# Mutating a nanobody against a STAS/SEC14 domain protein

The target is a STAS/SEC14 domain-containing protein from Methylococcaceae.

Target sequence: MACEILEIDNEIIRIRISGVMRLADQKELQKVARDLIDRGLKPRLLVITENFEGWEKAEEWGDVGFLTDHGDSIVKMAIVGDECWKEQVFMFTGKGLRATEIEFFPPSSSKEAELWVRA

Starting nanobody: DVQLVESGGGLVQPGGSLRLSCAASGFLDSIKAMGWFRQAPGKEREFIGAIVEPIGAAFYAVSVKGRFTISRDNSKNTLYLQMNSLRPEDTAVYYCAATEHPSYYDPEEYGYWGQGTLVTVSS

Folding the sequences together gives this model.
Amino acid sequence: MACEILEIDNEIIRIRISGVMRLADQKELQKVARDLIDRGLKPRLLVITENFEGWEKAEEWGDVGFLTDHGDSIVKMAIVGDECWKEQVFMFTGKGLRATEIEFFPPSSSKEAELWVRA
Amino acid sequence: DVQLVESGGGLVQPGGSLRLSCAASGFLDSIKAMGWFRQAPGKEREFIGAIVEPIGAAFYAVSVKGRFTISRDNSKNTLYLQMNSLRPEDTAVYYCAATEHPSYYDPEEYGYWGQGTLVTVSS
């Protein structure tokens, strides 16, 4: 419900996140990305948020290590969403911590986000 | 402002465990992350991990993932570092730190530091 894989086109995973993101959603996304990495691909993520309400309250968020463990295998992550979430999204994705390029785009720039993530 | 006091350091055998505590006091409303760093002799300060607000999730450096766990007791404003499967290369002075900046992995963005507590892992 909150996280939906819309399309996997070669190395690009297109994702829609709406409402509250749950730990189960994160685990499902990690599984899809891991499958591509195991096949020798280098995933690129295009994440589109709609009516995003943040993250569920859960102590299990303390282990989001898949993204931090595999961040060098993920080439780019483009997030489209309301600017009020930009800082928290950068903190959650670990922008600057790994080699993965992570950028945030307002909804009016969704086409730019798609072009950027493919470049 | 914000004061951080670490405790729990000491000598431990390889393969052992140790739990560090960091008592935080002062005005914490603007803190975006609290975390742990370490500095081995002759090395730069290394990010270990941090708890990020408001999500409350912990993020770890790859070097300690799976062996170290960060937790927090909000009722006591205390941050913990549980260290398991310790190795001689984990020998360092361990620091608790807090930042008002979103770059929680960068020690230069941390404005508040504890005094440090020494952890020695030797046979």

All structures and binding effects here are computational predictions, not experimental measurements.

## P54F/P102I

Q: Binder Pro54, in CDR2, rests against target Gln88, and binder Pro102, in CDR3, against target Glu87 and Met91. What happens when they become phenylalanine and isoleucine?

A: Predicted affinity rises sharply, and this mutant becomes the running best. The pose shifts, with Phe54 reaching target Trp55, Gln88 and Met91, and Ile102 adding target Phe90 to the proline's contacts. The larger nonpolar side chains probably cover more hydrophobic surface, though their contributions cannot be separated.

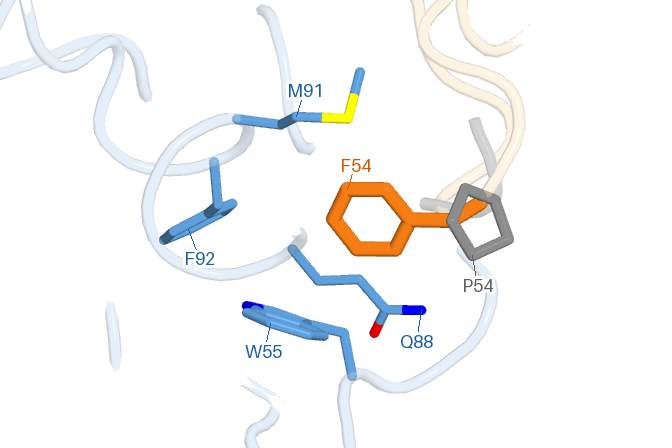
P54F, with the old side chain gray, the new one orange, and target Trp55, Gln88, Met91 and Phe92 blue. Dashes in these pictures mark polar contacts in a single prediction; only those that persist from model to model count as bonds in the text.

## F54V/A57G

Q: Binder Phe54 contacts target Trp55, Gln88 and Met91, while binder Ala57 meets target Glu59 and Trp61. What does shrinking both do?

A: The calculation strongly disfavors it. Val54 keeps only Gln88, and Gly57 hardly reaches the target. A new backbone hydrogen bond between binder Ala58 and target Gly62 apparently cannot make up for the lost packing.

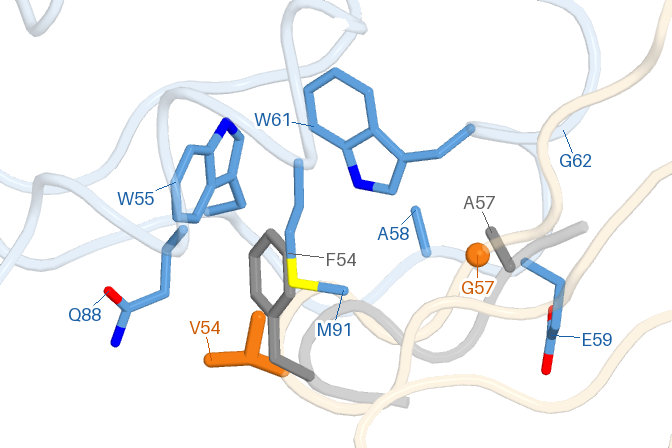
F54V/A57G beside target Trp55, Glu59, Trp61, Gln88 and Met91.

## G56Y/Y105W

Q: Binder Gly56 grazes target Ala58. Binder Tyr105 lies along target Lys95, Gly96 and Leu97, hydrogen-bonding to the Lys95 backbone. How do tyrosine and tryptophan compare here?

A: The pair is predicted to be neutral and is not carried forward. Tyr56 still only grazes the target, while Trp105 loses the hydrogen bond and adds contact with target Gly94. This may be a roughly even trade.

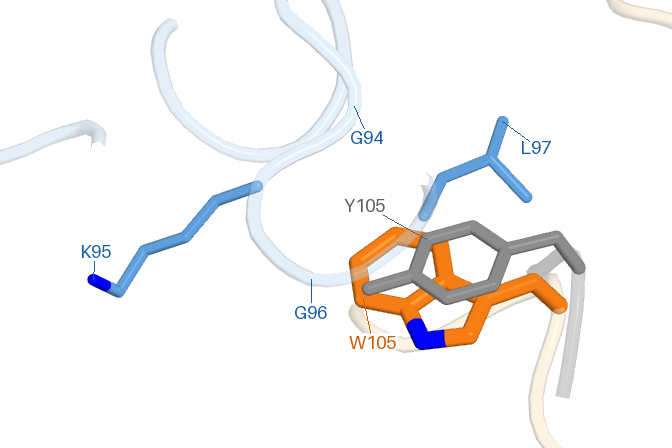
Y105W beside target Gly94, Lys95, Gly96 and Leu97.

## I55N/A57M

Q: Binder Ile55 sits against target Trp55, Trp61 and Phe92, and binder Ala57 against target Glu59 and Trp61. What follows from asparagine at 55 and methionine at 57?

A: The mutant ranks worse than the running best. In a shifted pose, Met57 contacts target Trp61, Gly65 and Phe92, but Asn55 only skims the three aromatic rings. A polar amide is probably a poor substitute for isoleucine among them.

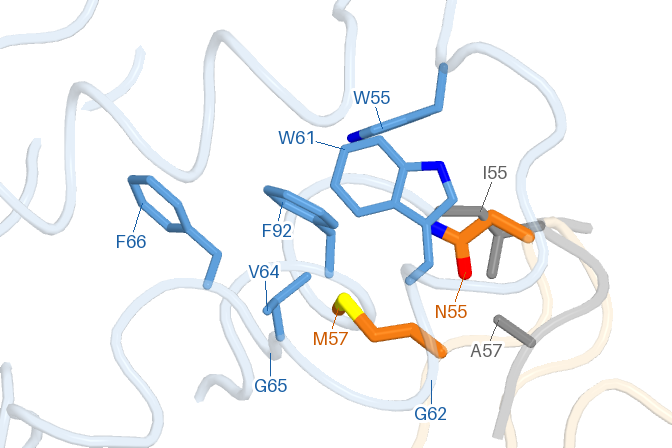
I55N/A57M near target Trp55, Trp61, Gly65 and Phe92.

## A58T/F59Y

Q: Binder Ala58 brushes target Gly62, and binder Phe59 contacts target Trp61, Gly62 and Phe92. What is the effect of a hydroxyl-bearing residue at each position?

A: The result is a predicted gain, making this the running best. Thr58 hydrogen-bonds to the backbone of target Gly62 and Asp63, and its own backbone also pairs with Gly62. Tyr59 hydrogen-bonds to the target's Phe92 backbone and lies against Phe92 and Leu97. Satisfying these backbone groups plausibly outweighs the loss of binder Tyr105's contacts with target Lys95.

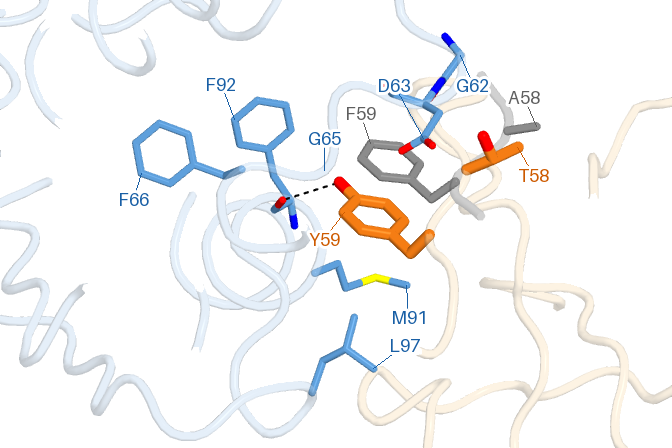
A58T/F59Y with target Gly62, Asp63, Phe92 and Leu97.

## V52L/A57F

Q: Binder Val52 touches target Met91, and binder Ala57 touches target Trp61. How does enlarging them to leucine and phenylalanine fare?

A: Predicted affinity falls. Leu52 still meets Met91, and Phe57 reaches target Trp55, Trp61, Val64 and Phe92. However, binder Ile55 loses target Phe92, and binder framework residues Phe47 and Val62 lose target Leu97 and Arg98. The added bulk may make its contacts at the expense of existing ones.

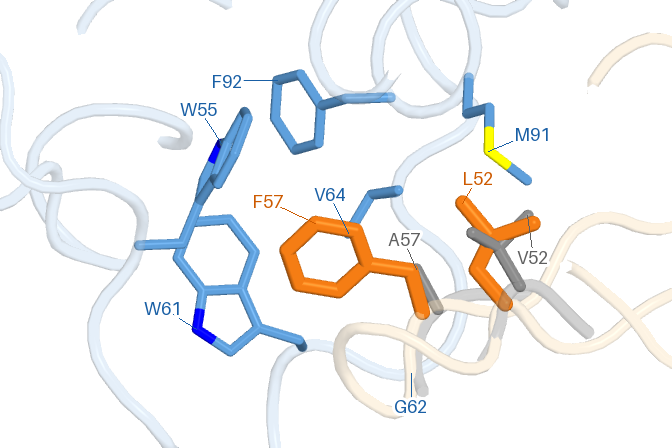
V52L/A57F among target Trp55, Trp61, Val64, Met91 and Phe92.

## F54Q/I55W

Q: Binder Phe54 covers target Trp55, Gln88 and Met91, and binder Ile55 meets target Trp55, Trp61 and Phe92. What if the first becomes glutamine and the second tryptophan?

A: This combination is predicted to be deleterious. Gln54 hydrogen-bonds to Gln88 but gives up the ring's packing. The binder's new tryptophan keeps isoleucine's partners, adding target Met91 and a backbone hydrogen bond with target Trp61. Elsewhere, binder Lys32 loses its salt bridge to target Glu87, and binder Ile102 leaves target Phe90. These losses seem to outweigh the additions.

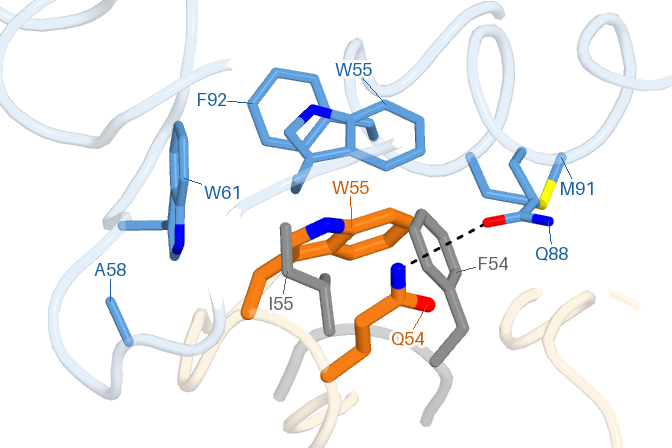
F54Q/I55W with target Trp55, Trp61, Gln88, Met91 and Phe92.

## I102P/Y104G

Q: Binder Ile102 contacts target Glu87, Phe90 and Met91. Binder Tyr104 leans on Met91 and hydrogen-bonds to its backbone. What comes of restoring proline at 102 and placing glycine at 104?

A: A large predicted loss follows. The model finds no reliable pose, so the new contacts are unknown. Glycine has neither tyrosine's ring nor its hydroxyl, and together with the proline it probably loosens CDR3's hold around Met91.

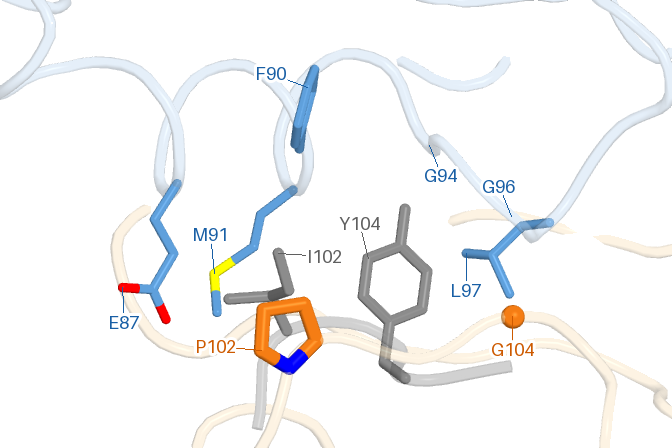
I102P/Y104G near target Glu87, Phe90 and Met91.

## F54P/I102V

Q: Binder Phe54 and Ile102 share target Met91, with the first also reaching target Trp55 and Gln88, and the second Glu87 and Phe90. How do proline and valine do in their places?

A: They rank far worse. Pro54 makes only glancing contact with Gln88, and Val102 retains Glu87 and Met91 but not Phe90. This nearly reverses P54F/P102I, supporting the idea that hydrophobic reach matters across this pair.

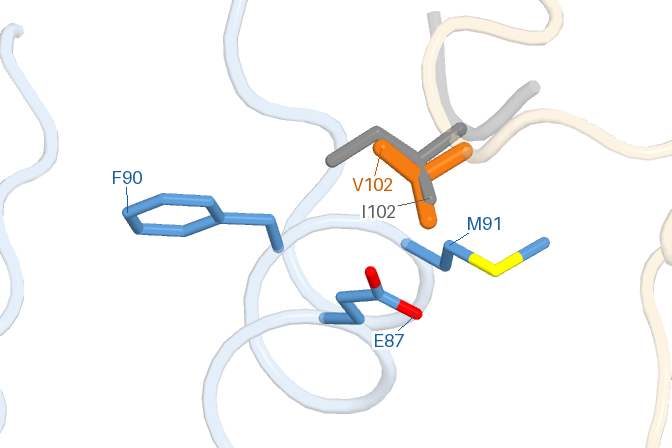
I102V beside target Glu87, Phe90 and Met91.

## V52I/Y59D

Q: Binder Val52 rests on target Met91. Binder Tyr59 contacts target Phe92 and Leu97 and hydrogen-bonds to the Phe92 backbone. What do isoleucine at 52 and aspartate at 59 bring?

A: Predicted affinity falls steeply, and no dependable pose emerges. Isoleucine adds just one carbon, whereas aspartate replaces a ring with a short, charged group beside nonpolar residues. Y59D is thus the likelier cause, although V52I may contribute.

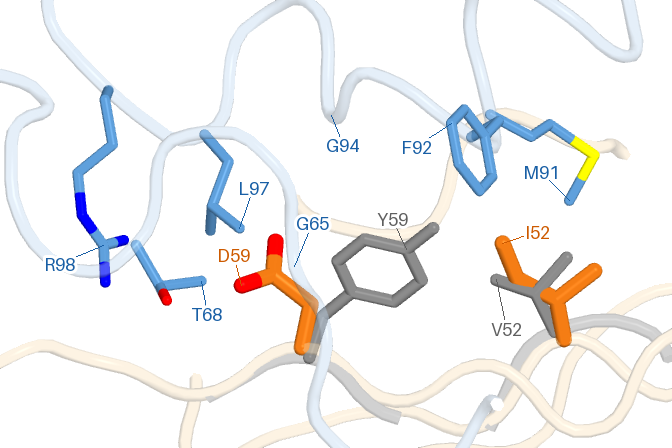
V52I/Y59D laid onto the running best's pose, near target Met91, Phe92 and Leu97.

## F54H/A57L

Q: Binder Phe54 lies against target Trp55, Gln88 and Met91, and binder Ala57 against target Trp61. How are histidine and leucine received?

A: The mutant is strongly disfavored by the calculation. His54 holds no stable contact. Leu57 meets target Trp61 and Phe92, but binder Ile55 loses Trp61 and binder Tyr59 stops packing against Phe92. Histidine may be too polar for its site, while leucine may displace its neighbors.

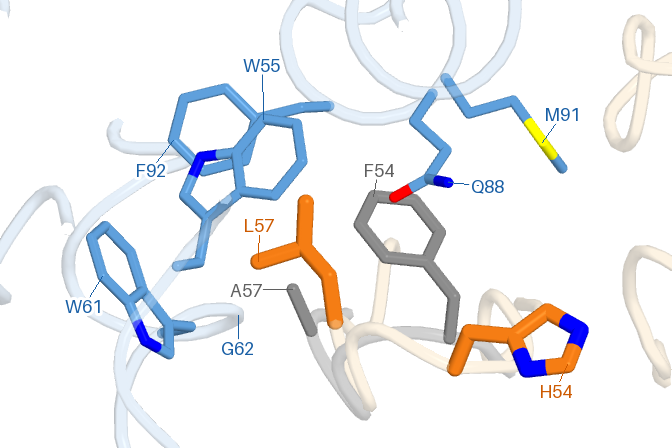
F54H/A57L with target Trp55, Trp61, Gln88, Met91 and Phe92.

## F54S/I102S

Q: Between them, binder Phe54 and Ile102 touch target Trp55, Glu87, Gln88, Phe90 and Met91. What happens with serine at both positions?

A: The predicted loss is large. Ser54 scarcely reaches Gln88, and Ser102 keeps Glu87 and Met91 while losing Phe90. Binder Tyr105 regains its hydrogen bond to target Lys95, but the small polar side chains probably leave the hydrophobic patch poorly covered.

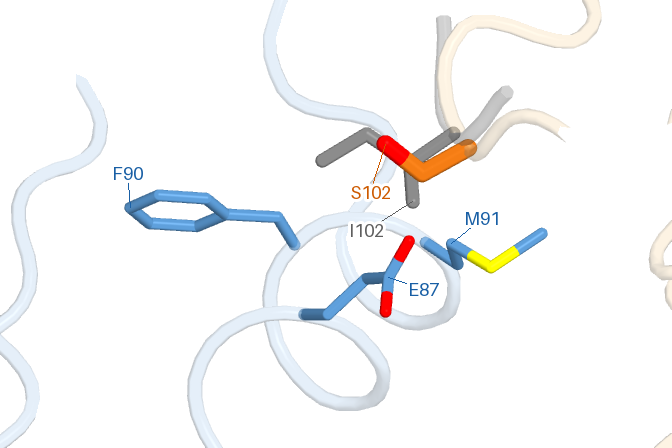
I102S beside target Glu87, Phe90 and Met91.

## F54M/Y104R

Q: Binder Phe54 contacts target Trp55, Gln88 and Met91, while binder Tyr104 packs against Met91 and hydrogen-bonds to its backbone. What results from exchanging these rings for methionine and arginine?

A: The exchange is predicted to be strongly deleterious. The pose is too uncertain for contacts to explain why. Both replacements are more flexible, and arginine may also bring an unwelcome charge near Met91.

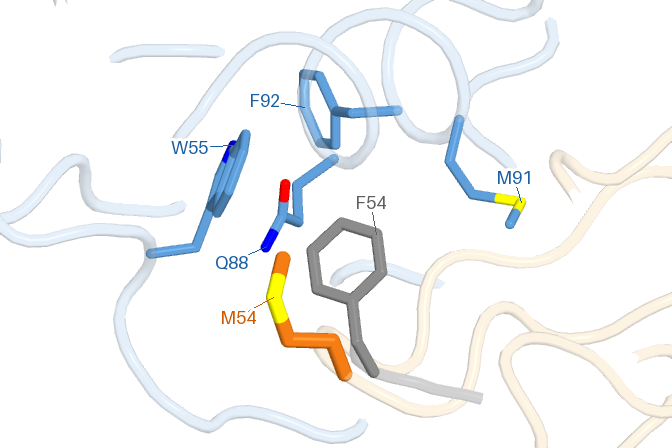
F54M near target Trp55, Gln88, Met91 and Phe92.

## V52M/A57T

Q: Binder Val52 meets target Met91, and binder Ala57 meets target Trp61. Where does a mutant with methionine and threonine rank?

A: It ranks far worse than the running best. Met52 adds target Phe92, but Thr57 only brushes the target. Binder Phe47, Tyr59 and Val62 lose their packing against target Leu97, Phe92 and Arg98, respectively. As with V52L/A57F, enlarging these positions seems to disturb the surrounding fit.

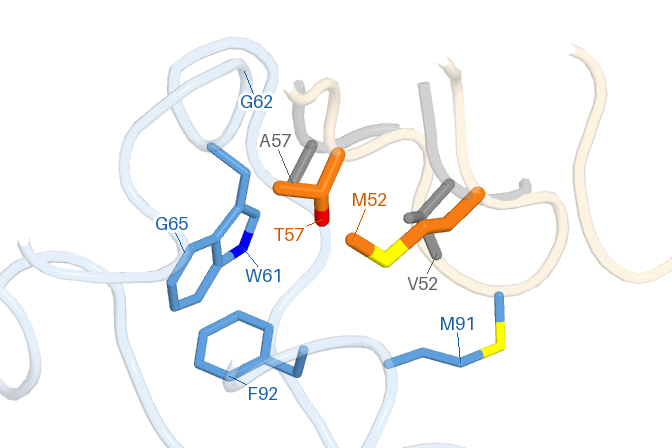
V52M/A57T with target Trp61, Gly62, Met91 and Phe92.

## Y59M/I102M

Q: Binder Tyr59 lies against target Phe92 and Leu97, hydrogen-bonding to the Phe92 backbone, and binder Ile102 contacts target Glu87, Phe90 and Met91. What does methionine at both sites do?

A: Predicted affinity falls sharply, with no trustworthy pose from which to read contacts. Methionine lacks tyrosine's hydroxyl and isoleucine's branching, suggesting that nonpolar character alone is not enough at one or both sites.

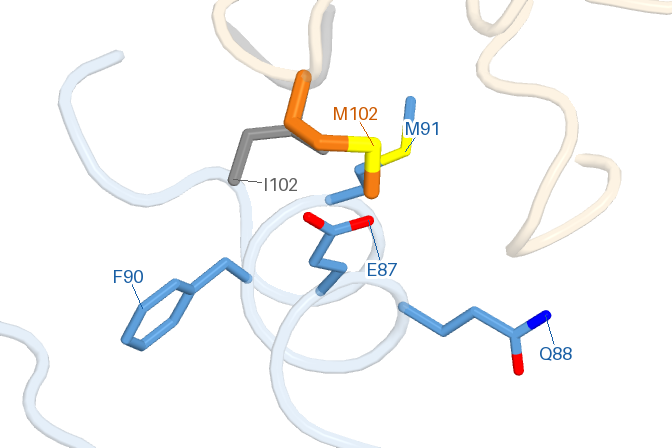
I102M laid onto the running best's pose, beside target Glu87, Gln88, Phe90 and Met91.

## P54F/A58T/F59Y/P102I

The best design overall combines P54F/P102I with A58T/F59Y and ranks far better than the starting nanobody.

Final sequence: DVQLVESGGGLVQPGGSLRLSCAASGFLDSIKAMGWFRQAPGKEREFIGAIVEFIGATYYAVSVKGRFTISRDNSKNTLYLQMNSLRPEDTAVYYCAATEHISYYDPEEYGYWGQGTLVTVSS

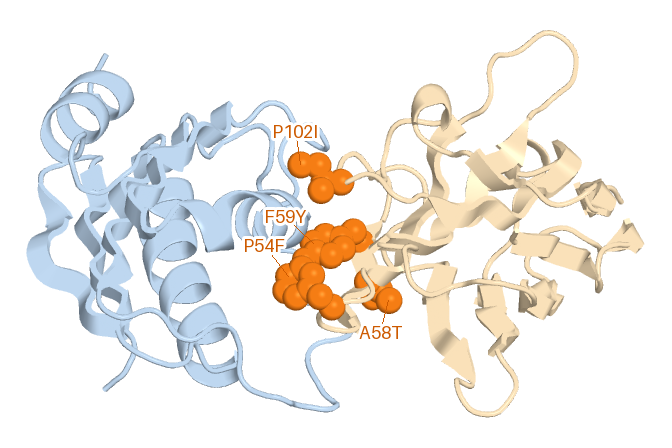
The final complex, with the target pale blue, the binder pale orange, and side chains that differ from the start as orange spheres.

## What this target wants from a binder

The predictions favor hydrophobic coverage of target Phe90, Met91 and Phe92, on a helix, and of the target's loop residues Trp55 and Trp61. The binder provides it through a nonpolar aromatic ring at 54, branched nonpolar side chains at 55 and 102, and tyrosines at 59 and 104 that both pack and hydrogen-bond to the target backbone. Because mutations come in pairs, these individual preferences are inferences.

Around that core, the favored design uses binder Thr58 to hydrogen-bond with the backbone of target Gly62 and Asp63. Binder Lys32 forms a salt bridge with target Glu87, and binder Lys65 with target Asp63 and Asp69, although neither lysine is tested by mutation.

The predictions also favor keeping the compact Val52 and Ala57 in the binder, since bulkier replacements tend to add contacts while neighbors lose theirs. They disfavor small or polar residues at 54, 55 and 102, and removal of the tyrosines at 59 and 104.